# Substitutions in a minibinder against a PIN family toxin

The target is the PIN family toxin component of a toxin-antitoxin system from Pseudomonadota.

Target sequence: MKVFLDTNVWLSATVFAGLCEAILTECHQRDWLLTTQLVQVEAHEVLERKFPQLPQSRALFDDIWAEAKCVPDVGEPADDNDVRLVRAASLAGAGVFVTGDKRVLTWGRESDMQILSPRDAWVLLFTARVSG

Starting binder sequence: MDILKYFYDMEDVENMGTEEDYEKALSFISNTIAYLGYLLSTGKAKSRLHPRFFKYAIDNYKYFKKELEERRAQ

Co-folded model of the target and the binder:
Amino acid sequence: MKVFLDTNVWLSATVFAGLCEAILTECHQRDWLLTTQLVQVEAHEVLERKFPQLPQSRALFDDIWAEAKCVPDVGEPADDNDVRLVRAASLAGAGVFVTGDKRVLTWGRESDMQILSPRDAWVLLFTARVSG
Amino acid sequence: MDILKYFYDMEDVENMGTEEDYEKALSFISNTIAYLGYLLSTGKAKSRLHPRFFKYAIDNYKYFKKELEERRAQ
């Protein structure tokens, strides 16, 4: 199975650890992580602008993100990064897109890809034992 | 506080409207610091991704506890 983590999930994991760290770790160890450079760009912008006092979290993000499989960004629509990330994940064959963004969660699914909250993704990964 | 919108371990954290909400969030954060600190000191929690992962998280939690206490006092 392939899993795409929205930028906010990466930020939650690298700043707070907790729920999103467990998701990130499991997906990384199973070699399921897909990402795009748009995730990297967005994460850097947030960490530099909102959390300049947390340089270790930026270094942590860089180290772990570099080990995920980077897939092509779709580039459109230029004015909606959420749509770009969801489309890129779906086109790359992700079965799951994990996000804390409530607007994106209302979409439910993109083609065959499920859009899950961090809590629902955790339940999927740690209680249902999804085969990969 | 913008940081809280990325905090998914506790429901409704982004709607910090009451004294009870602050007490629940601060209690959760304090318990998390203590728990992770204990597990790290005994060797029972190690990150499989990065050797300092949980140490950095504890430092971040301490920073955010202070910020949340300051916001509560407004």

All structures and effects on binding described here are computed predictions, not laboratory measurements.

## 1. Phe7 to Met, Asp9 to Leu, Asn60 to Tyr

In the starting binder's N-terminal loop, Phe7 rests on target Phe16, and Asp9 hydrogen-bonds with target Leu19 and Arg119. Asn60, in the binder's second helix, hydrogen-bonds to target Ser57 and the backbone of Val15.

Together, the substitutions are predicted to weaken binding greatly. The mutant has no reliable placement on the target. Losing the hydrogen bonds of small polar side chains is a plausible cause, but no substitution can be singled out.

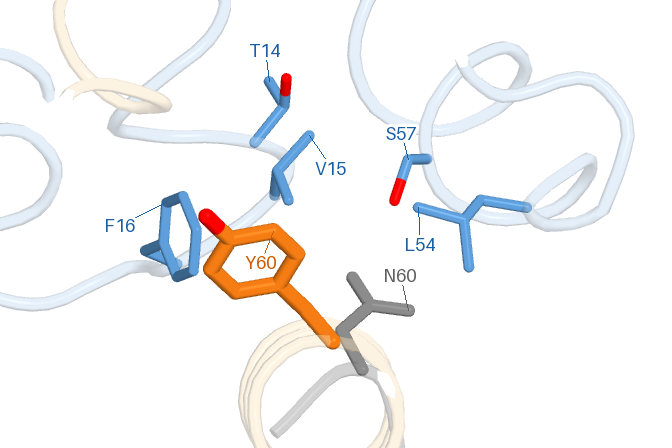
Asn60 to Tyr overlaid on the earlier pose, with the old side chain gray, the new one orange, and target Thr14, Val15, Phe16, Leu54 and Ser57 blue. Each close-up shows one of several predicted models, with close polar atoms joined by dashes; the text counts only contacts that most of the models share.

## 2. Phe53 to Tyr, Phe64 to Ile

Both positions lie in the binder's second helix. Phe53 sits against target Ala13, Ala17, Glu21 and Leu60, and Phe64 against target Val15, Phe16 and Leu54.

This mutant is far inferior by the score, so the starting design remains the current lead. Its pose is too uncertain to interpret. Burying a hydroxyl at position 53 could be costly, though that change is not tested alone.

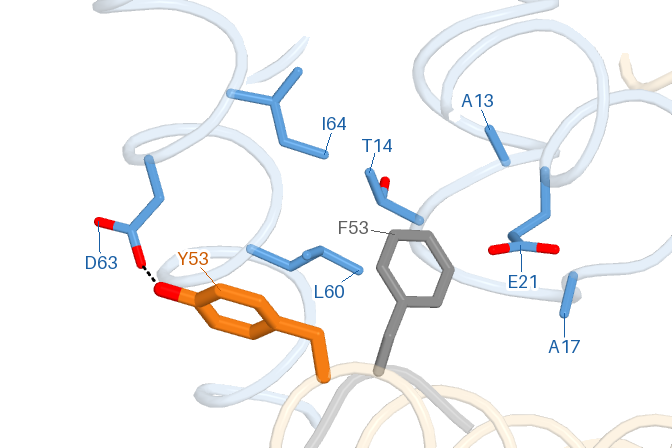
Phe53 to Tyr among target Ala13, Ala17, Glu21 and Leu60.

## 3. Glu11 to Thr, Tyr56 to Leu

Binder Glu11, in the loop, only grazes target Arg119, while Tyr56 in the second helix leans on target Gln56.

The pair is predicted to boost binding, and the mutant becomes the current lead. In a shifted pose, Thr11 meets target Phe16, and Leu56 touches target Gln56, Ser57 and Leu60. Compact leucine may fit this target helix better than a long aromatic side chain, although either substitution could be responsible.

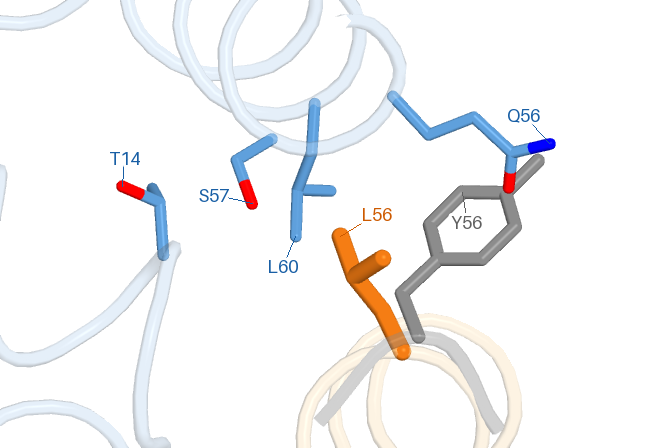
Tyr56 to Leu beside target Thr14, Gln56, Ser57 and Leu60.

## 4. Met10 to Tyr, Phe53 to Lys

The binder's loop residue Met10 lies against target Leu11, Ser12, Phe16 and Phe51. Binder Phe53 occupies a largely nonpolar site that includes target Leu24, Leu60 and Ile64.

Binding is predicted to diminish, and neither substitution is kept. The pose shifts, and Tyr10 finds no lasting partner. Lys53 hydrogen-bonds to the target backbone at Ala13, Thr14 and Phe16 but leaves Leu24 and Ile64. Those bonds may not repay the cost of stripping water from a charged group.

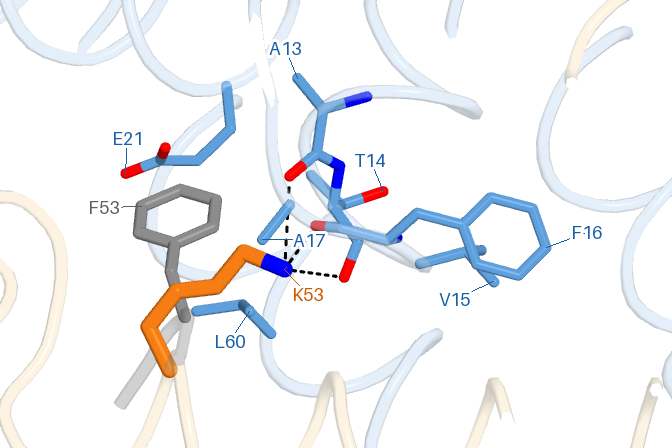
Phe53 to Lys with target Ala13, Thr14, Phe16, Glu21 and Leu60.

## 5. Ile29 to Leu

Ile29, in the binder's first helix, has no consistent contact with the target.

Leucine here is predicted to strengthen binding greatly and joins the current lead. Leu29 reaches target Phe16, and the pose shifts: binder Thr11 meets target Asn8 and Gly100, while binder Tyr6 leaves target Val46, Lys50 and Phe51. The side chains are isomers, so shape is the likely explanation. Leucine branches farther from the backbone and generally suits helices better.

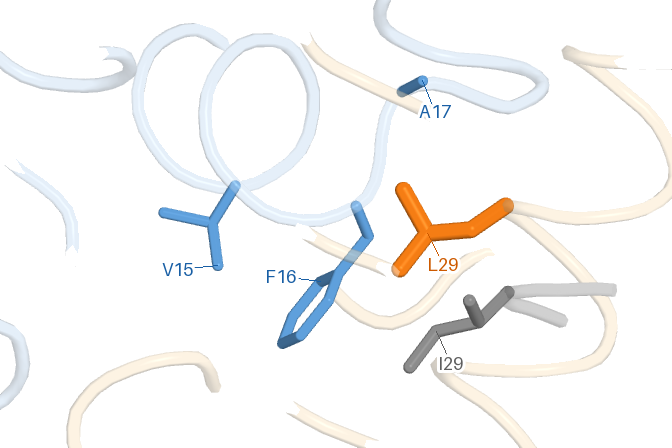
Ile29 to Leu near target Val15, Phe16 and Ala17, with the old binder overlaid on the new pose.

## 6. Thr32 to Asn, Arg48 to Ala, Phe53 to Lys

In the binder's first helix, Thr32 touches target Ala17 and hydrogen-bonds to the Gly18 backbone. Binder Arg48, in a loop, forms a salt bridge with target Glu67, and binder Phe53 contacts target Thr14, Glu21, Leu60 and Ile64.

The combination is predicted to be very harmful. The binder sits differently, with Asn32 disengaged and Ala48 unable to form the salt bridge. Lys53 again bonds to the target backbone, which apparently cannot offset the combined losses.

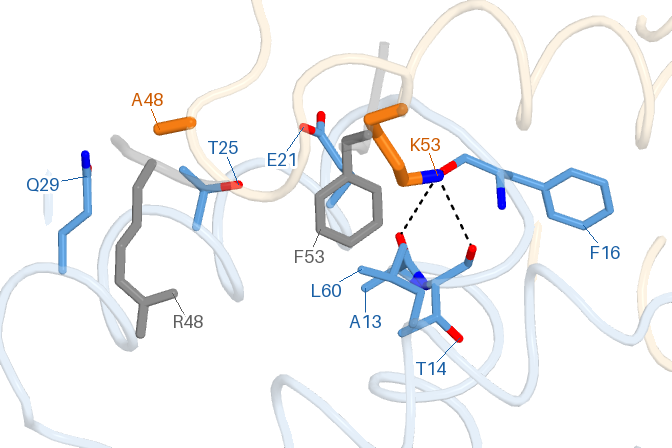
Phe53 to Lys and Arg48 to Ala with target Thr14, Glu21, Thr25, Gln29 and Leu60.

## 7. Ile3 to Tyr, Phe7 to Asp, Arg52 to Tyr

In the current lead's loop, Ile3 has no stable partner and Phe7 just brushes target Leu19. Arg52, in the binder's second helix, touches target Leu60 and pairs with the charge of Asp63.

This mutant is superior by the score, and all three substitutions carry forward. Tyr3 settles against target Gly18, Leu19 and Trp122, while the backbones of binder Leu4 and Tyr6 bond to target Arg119. Asp7 makes no lasting contact, and Tyr52 retains only target Leu60. Better anchoring of the N-terminus may outweigh the lost salt bridge.

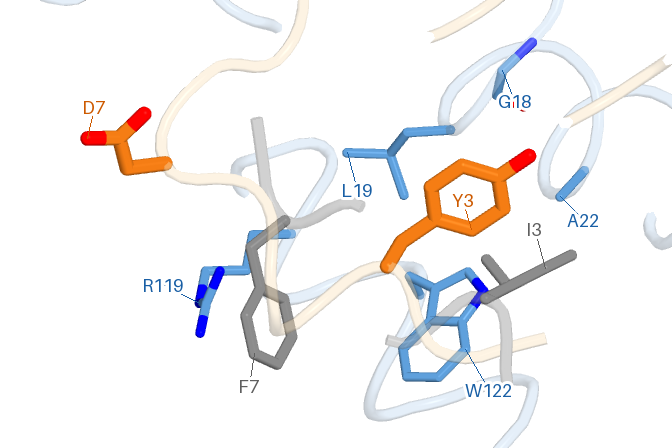
Ile3 to Tyr and Phe7 to Asp near target Gly18, Leu19, Arg119 and Trp122.

## 8. Leu4 to Gln, Leu49 to Gln

Binder Leu4 rests on target Arg119 and Trp122. Leu49, at the start of the binder's second helix, contacts target Thr25, His28 and Ile64.

These substitutions are predicted to weaken binding. Gln4 loses target Trp122 and the backbone bond to Arg119, while Gln49 loses target Thr25. A polar amide probably covers such surfaces less well than leucine, though each position's share is unknown.

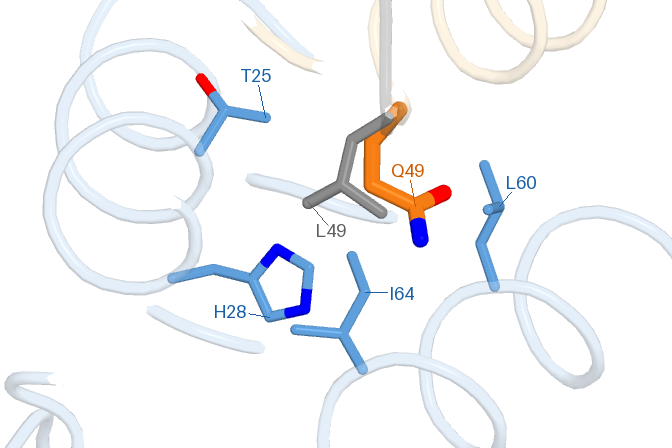
Leu49 to Gln beside target Thr25, His28, Leu60 and Ile64.

## 9. Phe64 to Thr

Binder Phe64 covers a hydrophobic patch formed by target Val15, Phe16, Phe51 and Leu54.

Threonine is predicted to diminish binding sharply. It keeps only a glancing contact with target Leu54, and elsewhere binder Asp9 loses its backbone bond to target Ser12. A small, polar residue with modest helix propensity is probably a poor neighbor for this greasy patch.

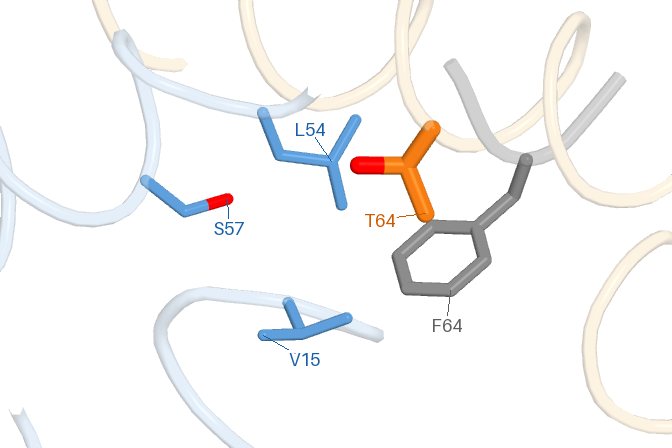
Phe64 to Thr near target Val15, Leu54 and Ser57, with the old binder overlaid on the new pose.

## 10. Tyr3 to Ile

This substitution restores the binder's starting residue where Tyr3 touches target Gly18, Leu19 and Trp122.

The reversal is predicted to be harmful, so tyrosine stays. Ile3 contacts target Ala22 and Trp122 but misses Gly18 and Leu19, and binder Tyr6 loses its backbone bond to target Arg119. This isolates a contribution from Tyr3, whose broad ring may help position the loop.

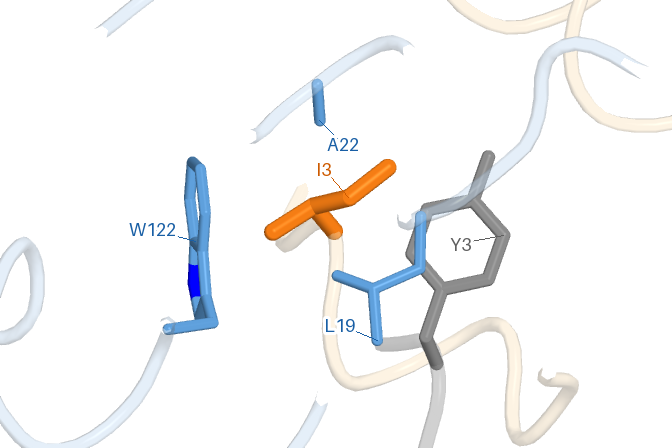
Tyr3 to Ile near target Leu19, Ala22 and Trp122, with the old binder overlaid on the new pose.

## 11. Glu14 to Trp

Glu14, in the binder's loop, forms a salt bridge with target Arg49 but also lies near the negative charge of target Glu45.

The mutant is about level by the score and is not adopted. Trp14 lies along target Val46, Arg49 and Lys50, and its backbone bonds to Lys50. New packing and relief from repulsion may roughly balance the lost salt bridge.

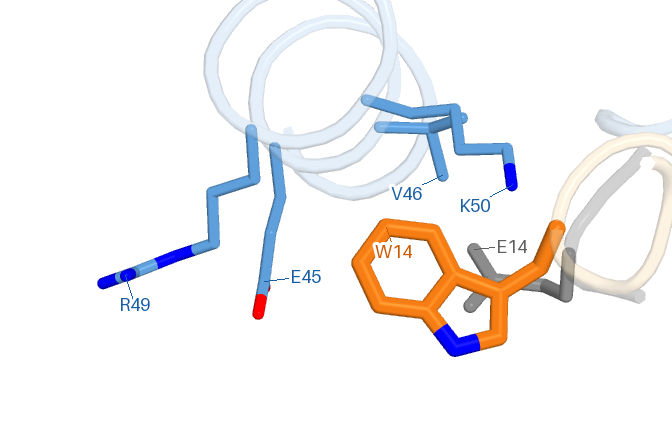
Glu14 to Trp with target Glu45, Val46, Arg49 and Lys50.

## 12. Ala25 to Phe, Asp59 to Tyr, Asn60 to Ile

Ala25 in the binder's first helix touches target Phe16, and Asp59 in the second touches target Gln56. Binder Asn60 hydrogen-bonds to target Gln56, Ser57 and the Val15 backbone.

By the score, this mutant is far inferior. The pose shifts, with Phe25 still on target Phe16 and Tyr59 adding target Leu54 and Leu60. Ile60 meets target Val15 and Phe51, but its side chain cannot hydrogen-bond. Losing the asparagine's network is a likely cause, though the added rings may also displace the binder.

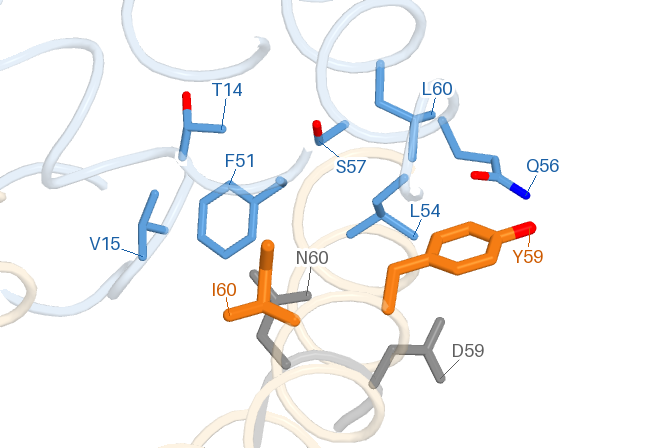
Asn60 to Ile and Asp59 to Tyr with target Val15, Phe51, Leu54, Gln56 and Ser57.

## 13. Asp9 to Leu, Phe28 to Ala

Binder Asp9 touches target Pro118 and bonds through its backbone to target Ser12. Phe28, in the binder's first helix, covers target Gly18 and Leu19.

The pair is predicted to diminish binding. Leu9 keeps the backbone bond but turns to target Phe16, while Ala28 hardly reaches the target. Binder Tyr3 also loses its packing, suggesting that the rings at positions 3 and 28 may support each other.

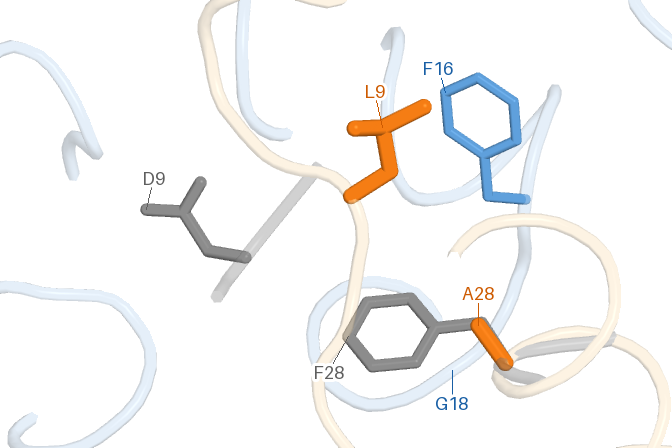
Asp9 to Leu and Phe28 to Ala near target Phe16 and Gly18, with the old binder overlaid on the new pose.

## 14. Phe64 to Ile

Binder Phe64, which contacts target Val15, Phe16, Phe51 and Leu54, now becomes isoleucine with no accompanying change.

The substitution is predicted to be harmless, though the current lead keeps phenylalanine. Ile64 only skims target Phe16, so contacts do not explain why it fares so differently from threonine. Hydrophobic character may matter more here than the ring itself. In hindsight, this casts suspicion on Tyr53 in mutant 2, although that background differs.

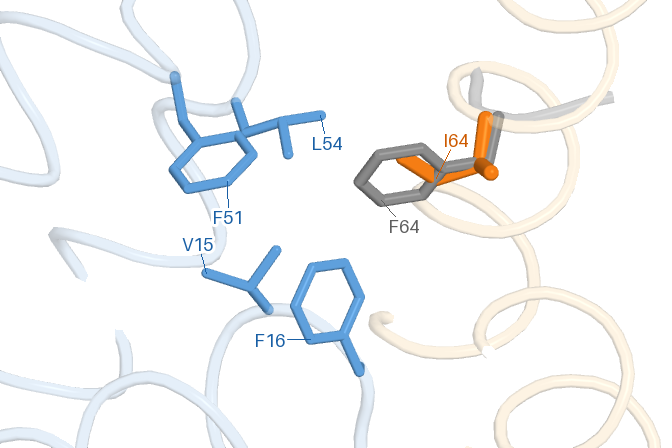
Phe64 to Ile beside target Val15, Phe16, Phe51 and Leu54.

## 15. Asp59 to Glu

Asp59 rests against target Gln56 from the binder's second helix.

Predicted binding is essentially unchanged, and aspartate stays. Glu59 keeps the same charge and partner, so its extra methylene seems to matter little.

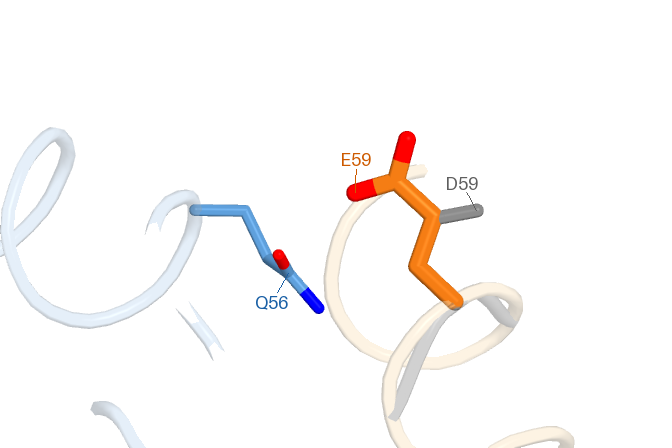
Asp59 to Glu next to target Gln56.

## 16. Glu14 to Phe, Phe53 to Thr

Binder Glu14 pairs with target Arg49, while binder Phe53 nestles among target Thr14, Glu21, Leu24, Leu60 and Ile64.

These substitutions are predicted to weaken binding severely, and no dependable pose emerges. Since position 14 tolerates tryptophan, the likelier cause is threonine's inability to fill the space left by Phe53.

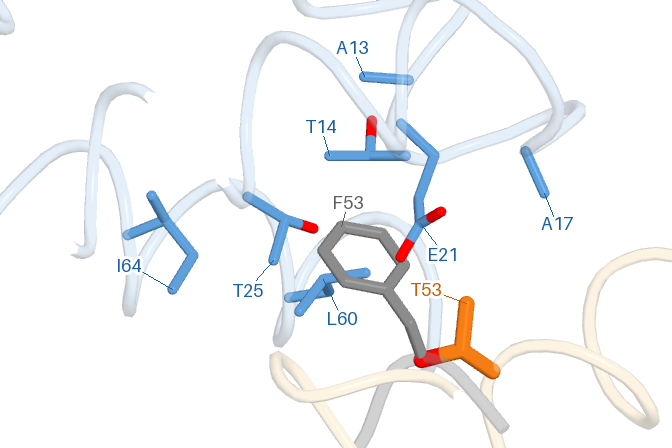
Phe53 to Thr among target Thr14, Glu21, Leu60 and Ile64.

## 17. Lys46 to Ala

Lys46, in the loop before the binder's second helix, has only marginal contact with target Gln29.

Trimming it is predicted to be harmless but brings no gain, and lysine is retained. Ala46 is just as peripheral, suggesting that neither length nor positive charge contributes much here.

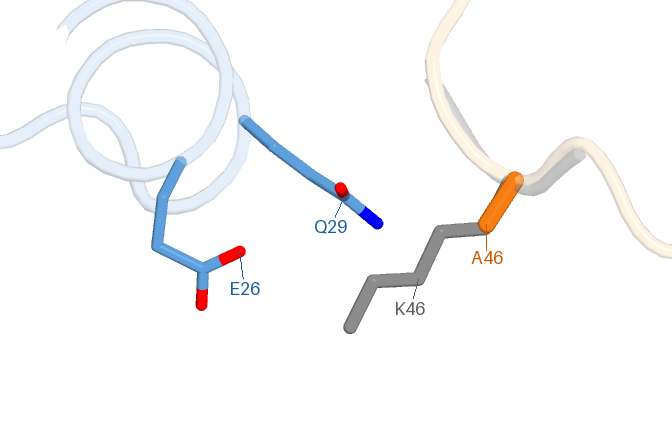
Lys46 to Ala near target Glu26 and Gln29.

## 18. Thr11 to Leu, Lys46 to His, Leu56 to Trp

Binder Thr11 touches target Asn8 and Gly100, and binder Lys46 grazes target Gln29. Binder Leu56 fits among target Thr14, Gln56, Ser57 and Leu60.

The mutant is far inferior by the score and cannot be placed with confidence. Tryptophan may be too bulky at position 56, consistent with the earlier gain when leucine replaces tyrosine, but Leu11 could also contribute.

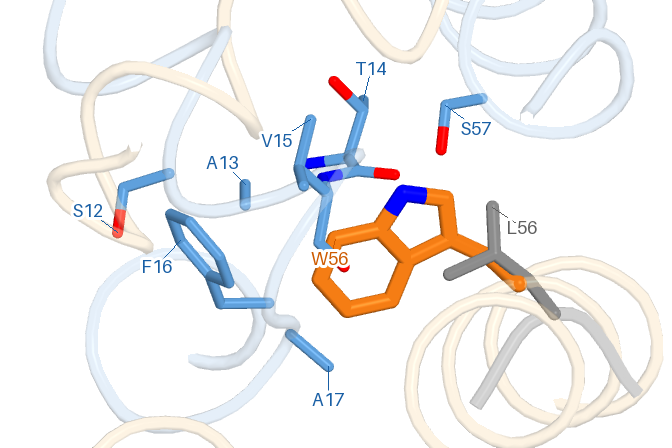
Leu56 to Trp overlaid on the earlier pose, near target Thr14, Val15, Phe16 and Ser57.

## 19. Asp2 to Glu, Lys46 to Met, Arg48 to Lys

Binder Asp2 and Lys46 lightly touch target Trp122 and Gln29, respectively. Binder Arg48 lies on target His28 and forms salt bridges with Asp63 and Glu67.

The set is predicted to be harmful and is not kept. Glu2 has no steady partner, and Met46 remains marginal. Lys48 keeps target His28 and Glu67 but loses Asp63, perhaps because its amine cannot span the acids as arginine's broader guanidinium does.

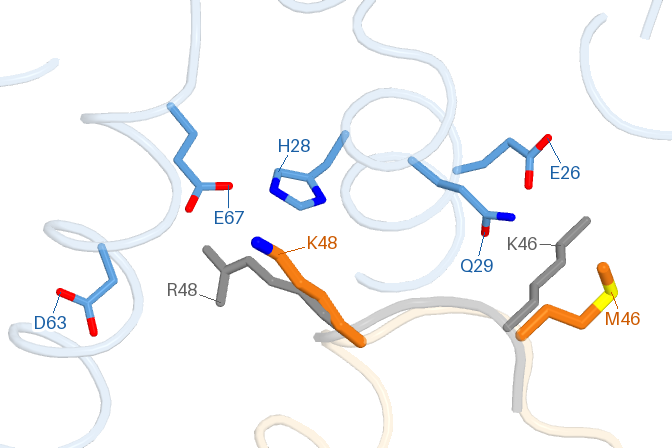
Arg48 to Lys and Lys46 to Met with target His28, Gln29, Asp63 and Glu67.

## What the predictions favor

The best design is mutant 7, far superior to the start by the score and with a confidently predicted interface. It carries Ile3 to Tyr, Phe7 to Asp, Glu11 to Thr, Ile29 to Leu, Arg52 to Tyr and Tyr56 to Leu.

Final binder sequence: MDYLKYDYDMTDVENMGTEEDYEKALSFLSNTIAYLGYLLSTGKAKSRLHPYFFKLAIDNYKYFKKELEERRAQ

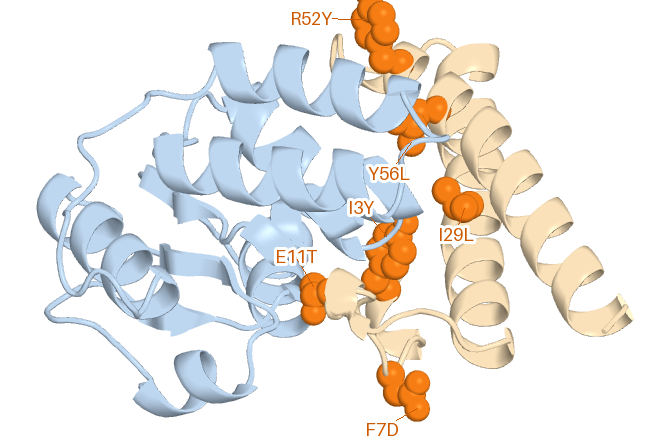
The final complex, with the target pale blue, the binder pale orange and side chains that differ from the start as orange spheres.

The predictions favor well-shaped hydrophobic cover around target Phe16 and its neighbors. Single substitutions give the clearest evidence: leucine at binder position 29 against target Phe16, tyrosine at 3 against target Leu19 and Trp122, and a nonpolar residue, phenylalanine or isoleucine, at 64.

Combined substitutions give more tentative support to binder Phe53 and Leu56 beside target Leu60, leucines at 4 and 49, and Phe28 over target Gly18 and Leu19. The favored polar residues have specific partners, with binder Asn60 bonding to target Ser57 and the Val15 backbone, and binder Arg48 bridging target Asp63 and Glu67. Binder positions 14, 46 and 59 tolerate the single changes tried.

The predictions argue against threonine at binder position 64 and, less directly, against polar or charged groups at 53, large rings at 56 and loss of the amide at 60.